# Point mutations in a nanobody designed against an Enterobacteriaceae glycosyltransferase

The target is a glycosyltransferase from Enterobacteriaceae, possibly a single domain of it, with the sequence: MKNIAFIITKSEIGGAQTWVNEIANLMKDDCNVYLITSDDGWLTQSNNFHGVYIIPGVKKYFSVSAYFKLIKFLRDNKITSLVASSANAGIYARLAKLACRFNCVYVSHGWSCLYNGDDLKIFFL

The starting binder is a nanobody (VHH) of 124 residues: QVQLQESGGGLVQAGGSLRLSCAASGRTDDIQGMGWFRQAPGKEREFVAAIGLLGTRTYDADSVKGRFAISRDNAKNTVYLQMNSLKPEDTAVYYCAASPIISPDMGYSPDIYWGQGTQVTVSS

Predicted complex (target, then binder):
Amino acid sequence: MKNIAFIITKSEIGGAQTWVNEIANLMKDDCNVYLITSDDGWLTQSNNFHGVYIIPGVKKYFSVSAYFKLIKFLRDNKITSLVASSANAGIYARLAKLACRFNCVYVSHGWSCLYNGDDLKIFFL
Amino acid sequence: QVQLQESGGGLVQAGGSLRLSCAASGRTDDIQGMGWFRQAPGKEREFVAAIGLLGTRTYDADSVKGRFAISRDNAKNTVYLQMNSLKPEDTAVYYCAASPIISPDMGYSPDIYWGQGTQVTVSS
Repeated sequence: MKNIAFIITKSEIGGAQTWVNEIANLMKDDCNVYLITSDDGWLTQSNNFHGVYIIPGVKKYFSVSAYFKLIKFLRDNKITSLVASSANAGIYARLAKLACRFNCVYVSHGWSCLYNGDDLKIFFL
Repeated sequence: QVQLQESGGGLVQAGGSLRLSCAASGRTDDIQGMGWFRQAPGKEREFVAAIGLLGTRTYDADSVKGRFAISRDNAKNTVYLQMNSLKPEDTAVYYCAASPIISPDMGYSPDIYWGQGTQVTVSS
């Protein structure tokens, strides 16, 4: 089975967290699905993840400690795809690409952007 | 290195109760989950229960649901397994386990630390 991780800055309920939880639910029978976030909350209590890893520092624009913990987690769990679902998560995912081999996917929550005026961001991989 | 020390095993009559304890020591800063497995003679080691050390989330195997409860102390270095309504089929060596990630059955953790085990025997 493929090892897929979602990284999202916050675990409190919201549109992005709901999306991550719904996609994890659809994928969990075909993939080992992991969650990486900054703190315990609504999303970390979901039954849809094979594992959850807390890195408090991913809330910051950049933390060397958080980056190193992320790299170690990705290597130790042989993560083949990392899905970033927030701006700070996207920064860490792109920087992690420099040190690890995995498919990096950034998800803009564009339907939230359409409703709320938030930017739709598309990052190269 | 993380070291795990189990205690609280023993002999008990069916229907009785036992409370297992597991104390973690050493480099515990990286542990985010702890739990219990058991192994009966001639069987494979099986998951019993797990608890996340950064929250209140607990996991139970179906075979013990409603009878066993996992908990932890405030310092998060000790976990407890309260075993009620014990049956002869609960007879096994119970192993404490610790993991760097929070996992429902701990089976996906790359670096599980194991205790030496404590015997639980449930007589008819």

The site considered here includes the target strand from G51 to I54, together with strand residues N32 and Y34. Target loops contribute D40, S46, N47, F49 and H50, and target helices contribute T44, Q45, K69, K72, F73, D76 and N77. Numbering is sequential along each chain and follows no antibody scheme.

All structures and effects on binding are computed predictions, not measurements. Each design adds one binder mutation to the baseline, the best design up to that point, and is compared with it.

## 1. S103T

S103T, in CDR3, likely makes the nanobody a looser binder than the baseline. Threonine keeps the hydroxyl and adds a methyl group. Neither the starting design nor the mutant is placed reliably on the target, so no contact can account for the loss, and S103 stays.

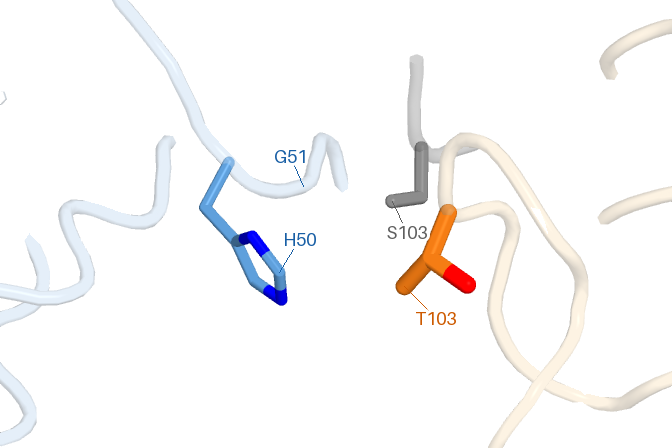
Binder mutation S103T beside target H50 and G51, with the old side chain in gray, the new one in orange and target residues in blue. Only one of the repeated predictions is pictured each time, with dashes for its possible hydrogen bonds; only those that persist from model to model count as bonds in the text.

## 2. T56S

Should the binder carry T56S in CDR2, its affinity is predicted to hold roughly steady. The mutation removes a methyl group, but the binding geometry is uncertain with either residue. The baseline is unchanged.

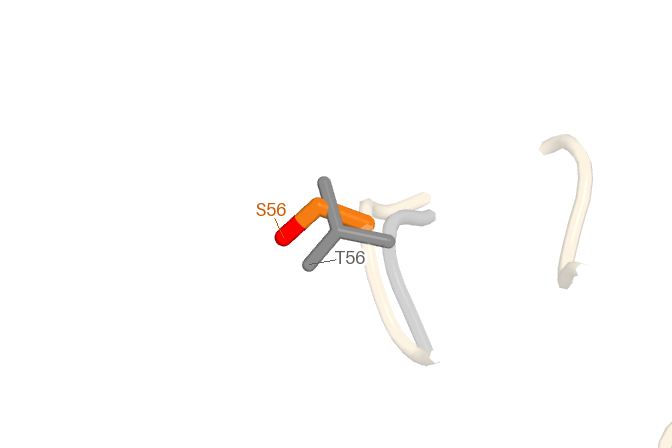
Binder mutation T56S, with no target residue near enough to draw.

## 3. R57E

Predicted affinity after R57E stands below that of the baseline. This CDR2 mutation reverses a positive charge, although without a dependable model of either complex the loss cannot be tied to a target partner. R57 is retained.

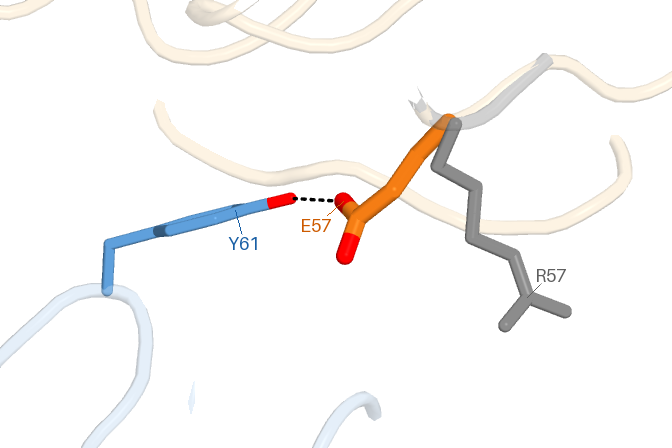
Binder mutation R57E near target Y61, with the old binder superimposed on the new pose.

## 4. P100F

P100F likely loosens binding relative to the baseline. A large aromatic side chain replaces a proline that restricts the CDR3 backbone. Either the bulk or the added freedom could matter, but both poses are unresolved, and the mutation is dropped.

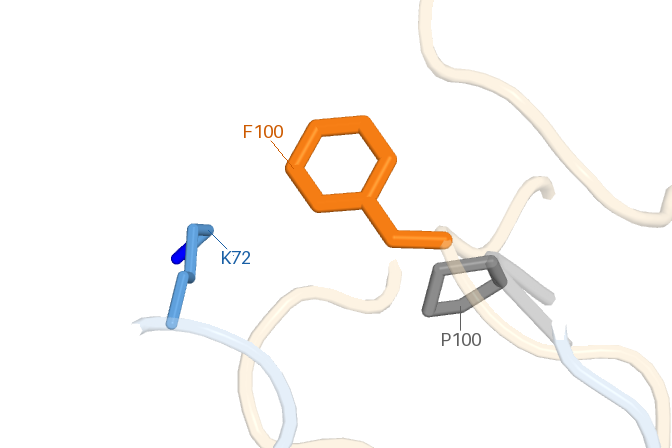
Binder mutation P100F near target K72.

## 5. I102V

With I102V in CDR3, affinity is expected to stay about the same. Valine is also branched and hydrophobic, only one carbon smaller. The binder still has no well-defined position on the target, and I102 is kept.

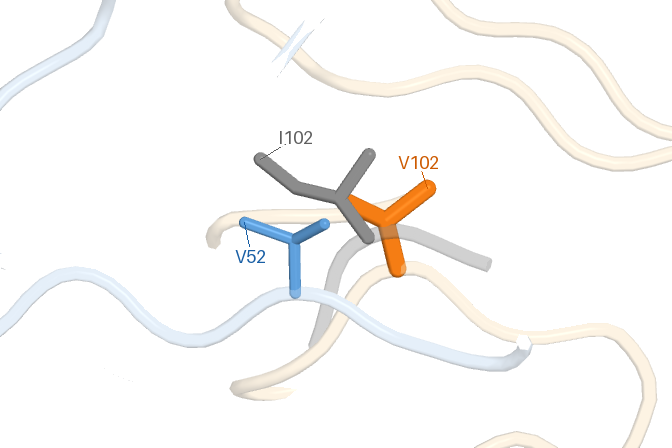
Binder mutation I102V beside target V52.

## 6. Q32M

Computed affinity after Q32M falls below that of the baseline. Methionine has a similar length to this CDR1 glutamine but lacks its hydrogen-bonding amide. Neither complex is certain enough to show whether that is the cause, and the starting design remains the baseline.

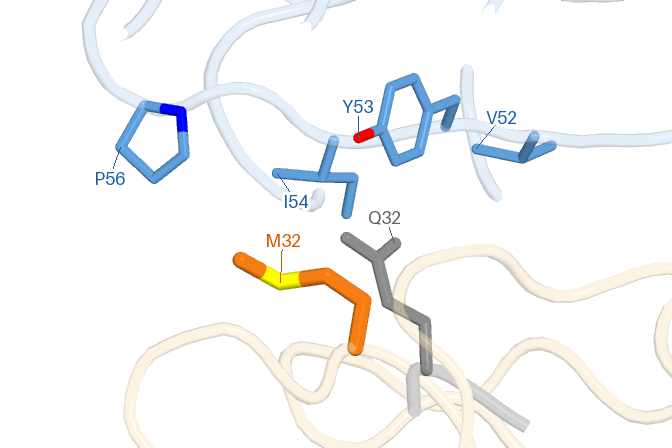
Binder mutation Q32M with target V52, Y53, I54 and P56.

## 7. I101F

I101F likely makes the nanobody a far tighter binder. Whereas the isoleucine version has no reliable placement, the mutant adopts a well-defined pose in which F101 of CDR3 rests against target Y53, F73 and N77. The broad ring probably suits this partly aromatic surface, where a strand meets a helix, better than the smaller aliphatic side chain does. I101F is carried forward in the new baseline.

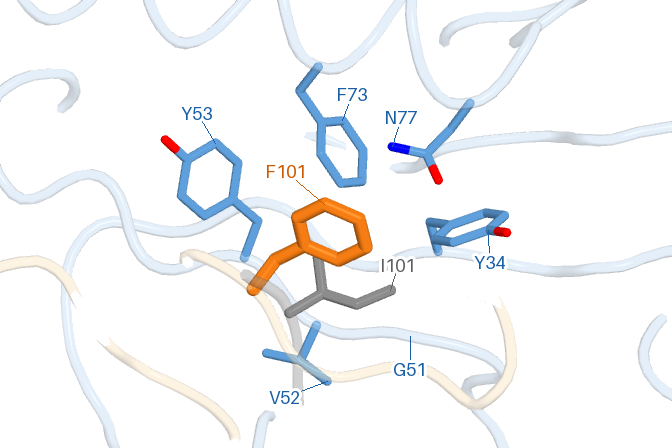
Binder mutation I101F among target Y34, G51, V52, Y53, F73 and N77.

## 8. P100S

Should the binder carry P100S, its predicted affinity drops sharply. Proline and serine both merely graze target Y53, so direct contacts do not explain the result. Since phenylalanine is also unfavorable here, proline may serve to shape CDR3 next to binder position 101. P100 stays.

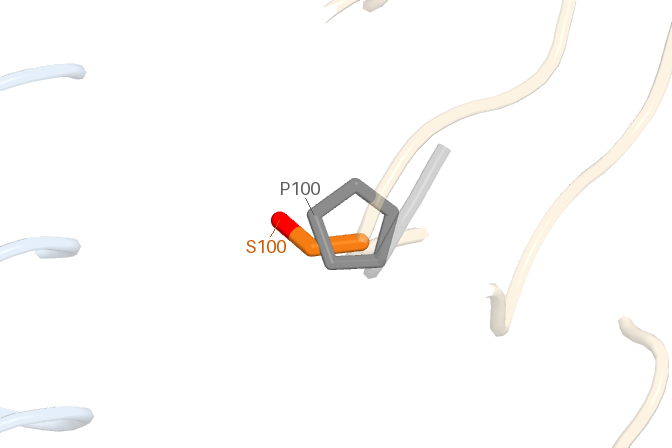
Binder mutation P100S, with no target residue within drawing distance.

## 9. Q32E

Modelled affinity after Q32E stands far below that of the baseline. Binder Q32 lies against target Y53 and I54 and hydrogen-bonds to the I54 backbone, whereas the glutamate design loses its defined pose. An amide can donate a hydrogen bond, which neither charged glutamate nor the earlier methionine can do with its side chain. That difference plausibly underlies both losses, and Q32 is retained.

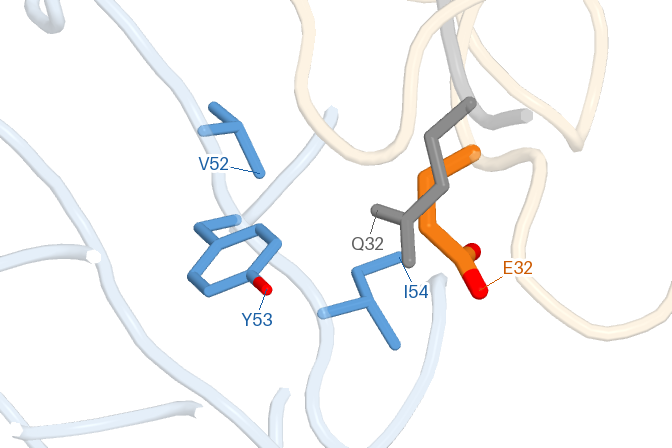
Binder mutation Q32E beside target V52, Y53 and I54.

## 10. T56S

T56S, now made alongside F101, likely leaves binding neither appreciably tighter nor looser. Neither side chain keeps a persistent contact with the target, which suggests that the methyl group does little in this baseline. The mutation is not adopted.

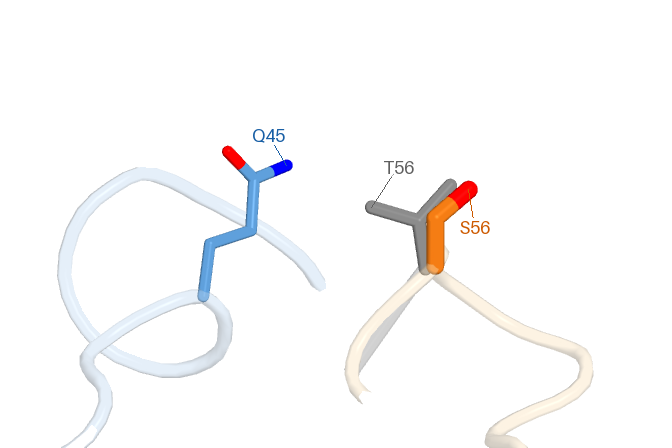
Binder mutation T56S near target Q45.

## 11. P104S

With P104S in CDR3, affinity is expected to fall. The proline sits against target H50, while serine instead forms a hydrogen bond between its own backbone and that of H50. Binder R57 also gains a hydrogen bond to target N47. These polar gains apparently do not repay the loss of the ring's packing or rigidity, so P104 stays.

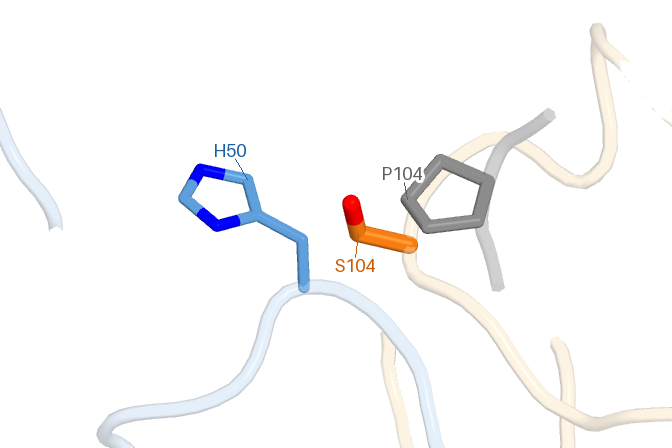
Binder mutation P104S beside target H50.

## 12. P104G

Predicted affinity after P104G stands below that of the baseline. Glycine makes the same exchange as serine, giving up packing against target H50 for a main-chain hydrogen bond with it. The agreement suggests that the cost comes from removing proline and not from anything peculiar to serine. The baseline is unchanged.

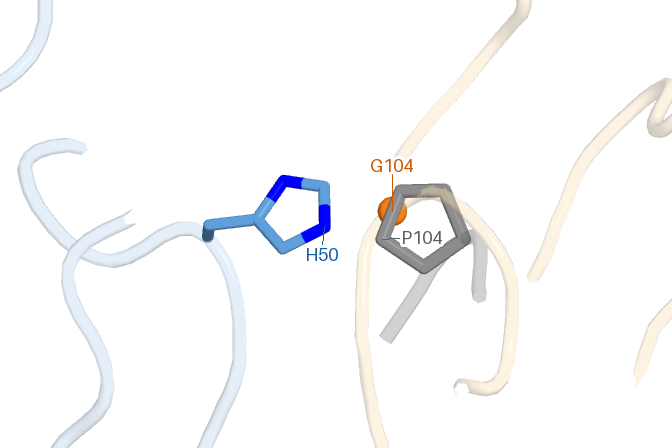
Binder mutation P104G beside target H50.

## 13. T56I

T56I likely makes the nanobody a much looser binder. Threonine has no lasting target contact here, and isoleucine only brushes target Q45. Nearby, binder L54 moves from target I54 to target D40, and binder R57 gains a hydrogen bond to target N47. Given that serine is tolerated, the larger nonpolar side chain may rearrange CDR2, leaving the leucine against an acid instead of a hydrophobic partner. T56 is kept.

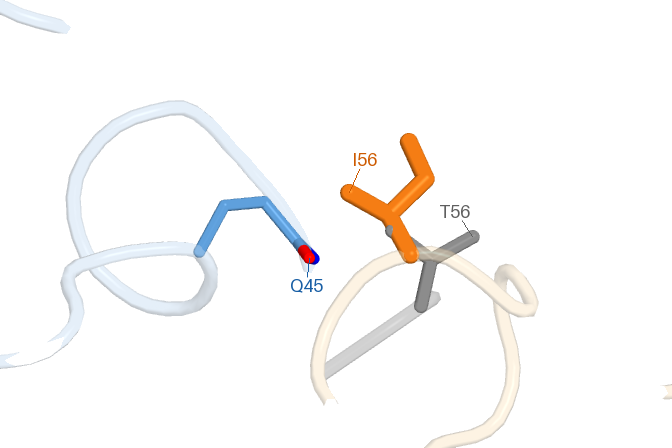
Binder mutation T56I near target Q45.

## 14. R57K

Should the binder carry R57K, its affinity is predicted to fall steeply. Arginine lies along target N47 and hydrogen-bonds to the backbone of target S46 and F49. Lysine keeps the N47 packing and hydrogen-bonds to that residue instead, while binder Y59 loses its bond to the target F49 backbone. Positive charge alone thus seems insufficient, probably because the broad guanidinium group can bridge backbone carbonyls that a single amine cannot. R57 stays.

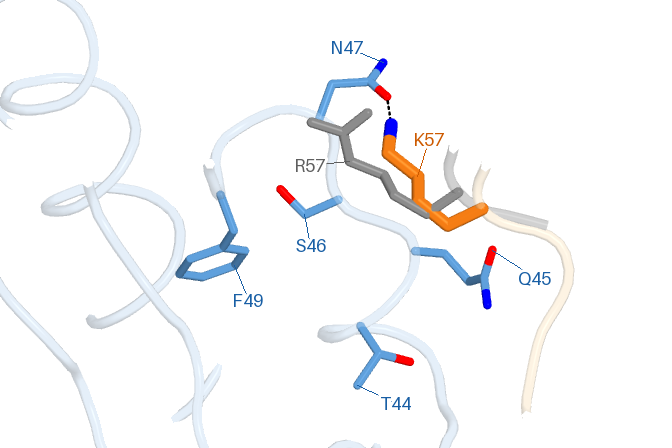
Binder mutation R57K with target T44, Q45, S46, N47 and F49.

## 15. R57Y

Computed affinity after R57Y lies far below that of the baseline. The arginine's hold on target S46, N47 and F49 gives way to a complex with no trustworthy pose. Together with the glutamate and lysine results, this suggests that the target loop needs the particular reach and hydrogen-bond donors of arginine. The mutation is discarded.

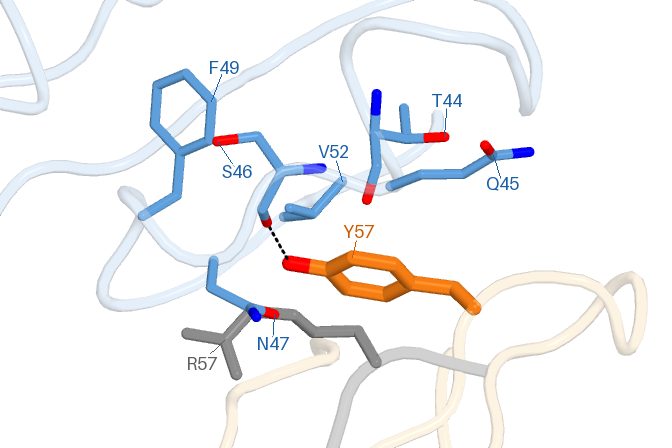
Binder mutation R57Y with target T44, Q45, S46, N47, F49 and V52.

## 16. G55K

G55K, in CDR2, likely loosens binding greatly. Glycine makes only a glancing contact with target D40, whereas lysine presses against D40 and forms a backbone hydrogen bond with it. However, binder Y59 loses both its bond to the target F49 backbone and its packing against target H50. Accommodating the long side chain may cost more elsewhere than it gains locally, and the baseline stands.

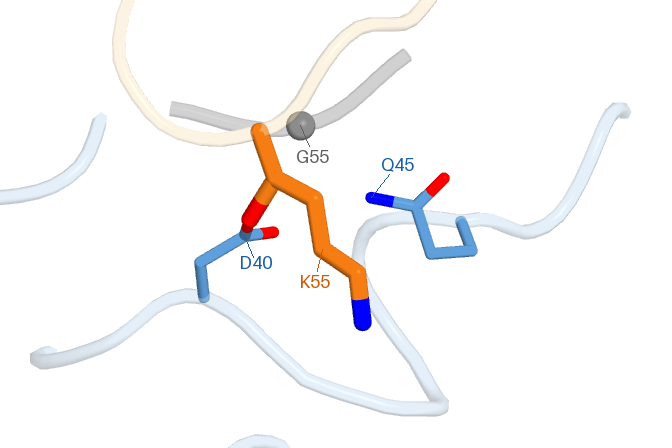
Binder mutation G55K near target D40 and Q45.

## 17. G55A

With G55A, affinity is expected to rise substantially. In place of glycine's faint contact with target D40, alanine settles against target V52. Its neighbor, binder T56, now hydrogen-bonds to target D40 through both backbone and side chain and packs against target Q45, although binder S103 loses its packing with target H50.

A methyl group appears small enough to fit where lysine is disruptive, and it may also steady CDR2 in a shape that brings T56 to the target. G55A joins I101F in the baseline.

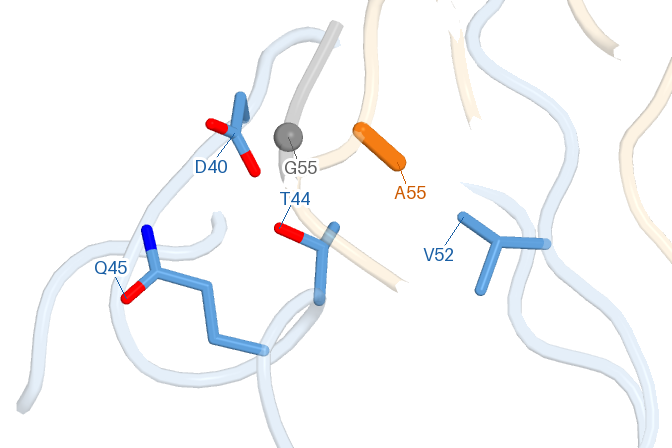
Binder mutation G55A with target D40, T44, Q45 and V52.

## 18. D111E

Predicted affinity after D111E stands far below that of the baseline. This CDR3 aspartate forms a salt bridge with target K72 despite the nearby negative charge of target D76, while glutamate holds no stable target contact.

The effects spread to CDR2, where binder A55 and T56 lose their packing against target V52 and Q45, respectively, and binder Y59 loses its bond to the target F49 backbone. New hydrogen bonds from binder T56 to target Q45 and from binder R57 to target N47 do not compensate, nor does packing of binder F101 against target Y34. The extra methylene probably misplaces the carboxylate and shifts the binder as a whole. D111 is retained.

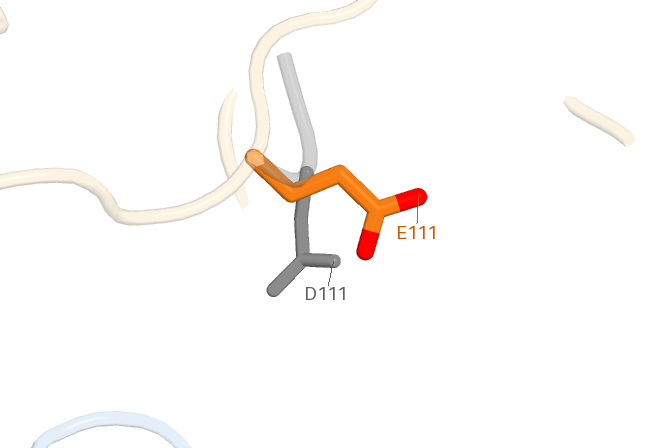
Binder mutation D111E, with the old binder superimposed on the new pose and no target residue near enough to draw.

## The final design and the preferences of the target

The best design combines I101F and G55A, has a confidently modelled interface and is predicted to bind far more tightly than the starting nanobody.

Its sequence is: QVQLQESGGGLVQAGGSLRLSCAASGRTDDIQGMGWFRQAPGKEREFVAAIGLLATRTYDADSVKGRFAISRDNAKNTVYLQMNSLKPEDTAVYYCAASPFISPDMGYSPDIYWGQGTQVTVSS

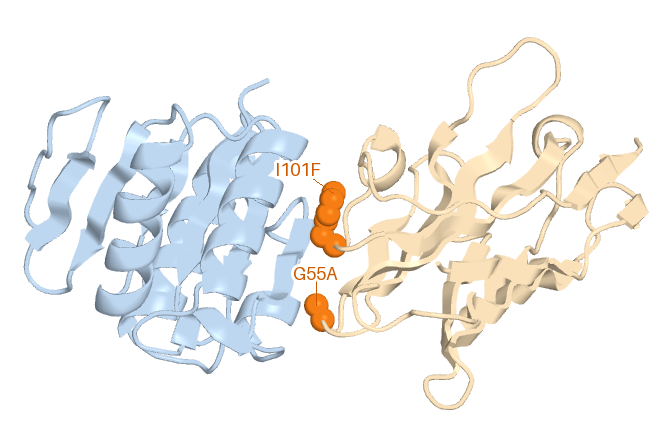
The final complex, with the target in pale blue, the binder in pale orange and the side chains introduced by G55A and I101F as orange spheres.

The predictions favor a binder that engages the backbone of the target strand and the loop before it. Binder I102 pairs its main chain with that of target V52, while binder Q32 bonds to the backbone of target I54, binder Y59 to that of target F49 and G51, and binder S103 to that of target H50. In the final complex, binder R57 reaches the backbone of target S46 and N47. Among the side chains tried, glutamine is preferred at binder position 32 and arginine at 57.

Around these bonds, the predictions favor an aromatic ring at binder position 101, against target Y53, F73 and N77, and a small methyl side chain at 55, against target V52. They also favor aspartate at 111, opposite target K72, and prolines at 100 and 104. Binder position 56 suits a small hydroxyl residue, although serine is tested only before G55A brings that position to target D40 and Q45. Binder L54, Y59, D105 and P110 also contact the target, but their preferences are untested.

The changes to avoid, on this computed evidence, are a long side chain at binder position 55, a larger hydrophobic one at 56, loss of the amide at 32 and removal of the proline at 100 or 104. Even the charge-preserving mutations R57K and D111E carry large predicted losses, which suggests that this target selects for the length and hydrogen-bonding geometry of a side chain as well as its charge.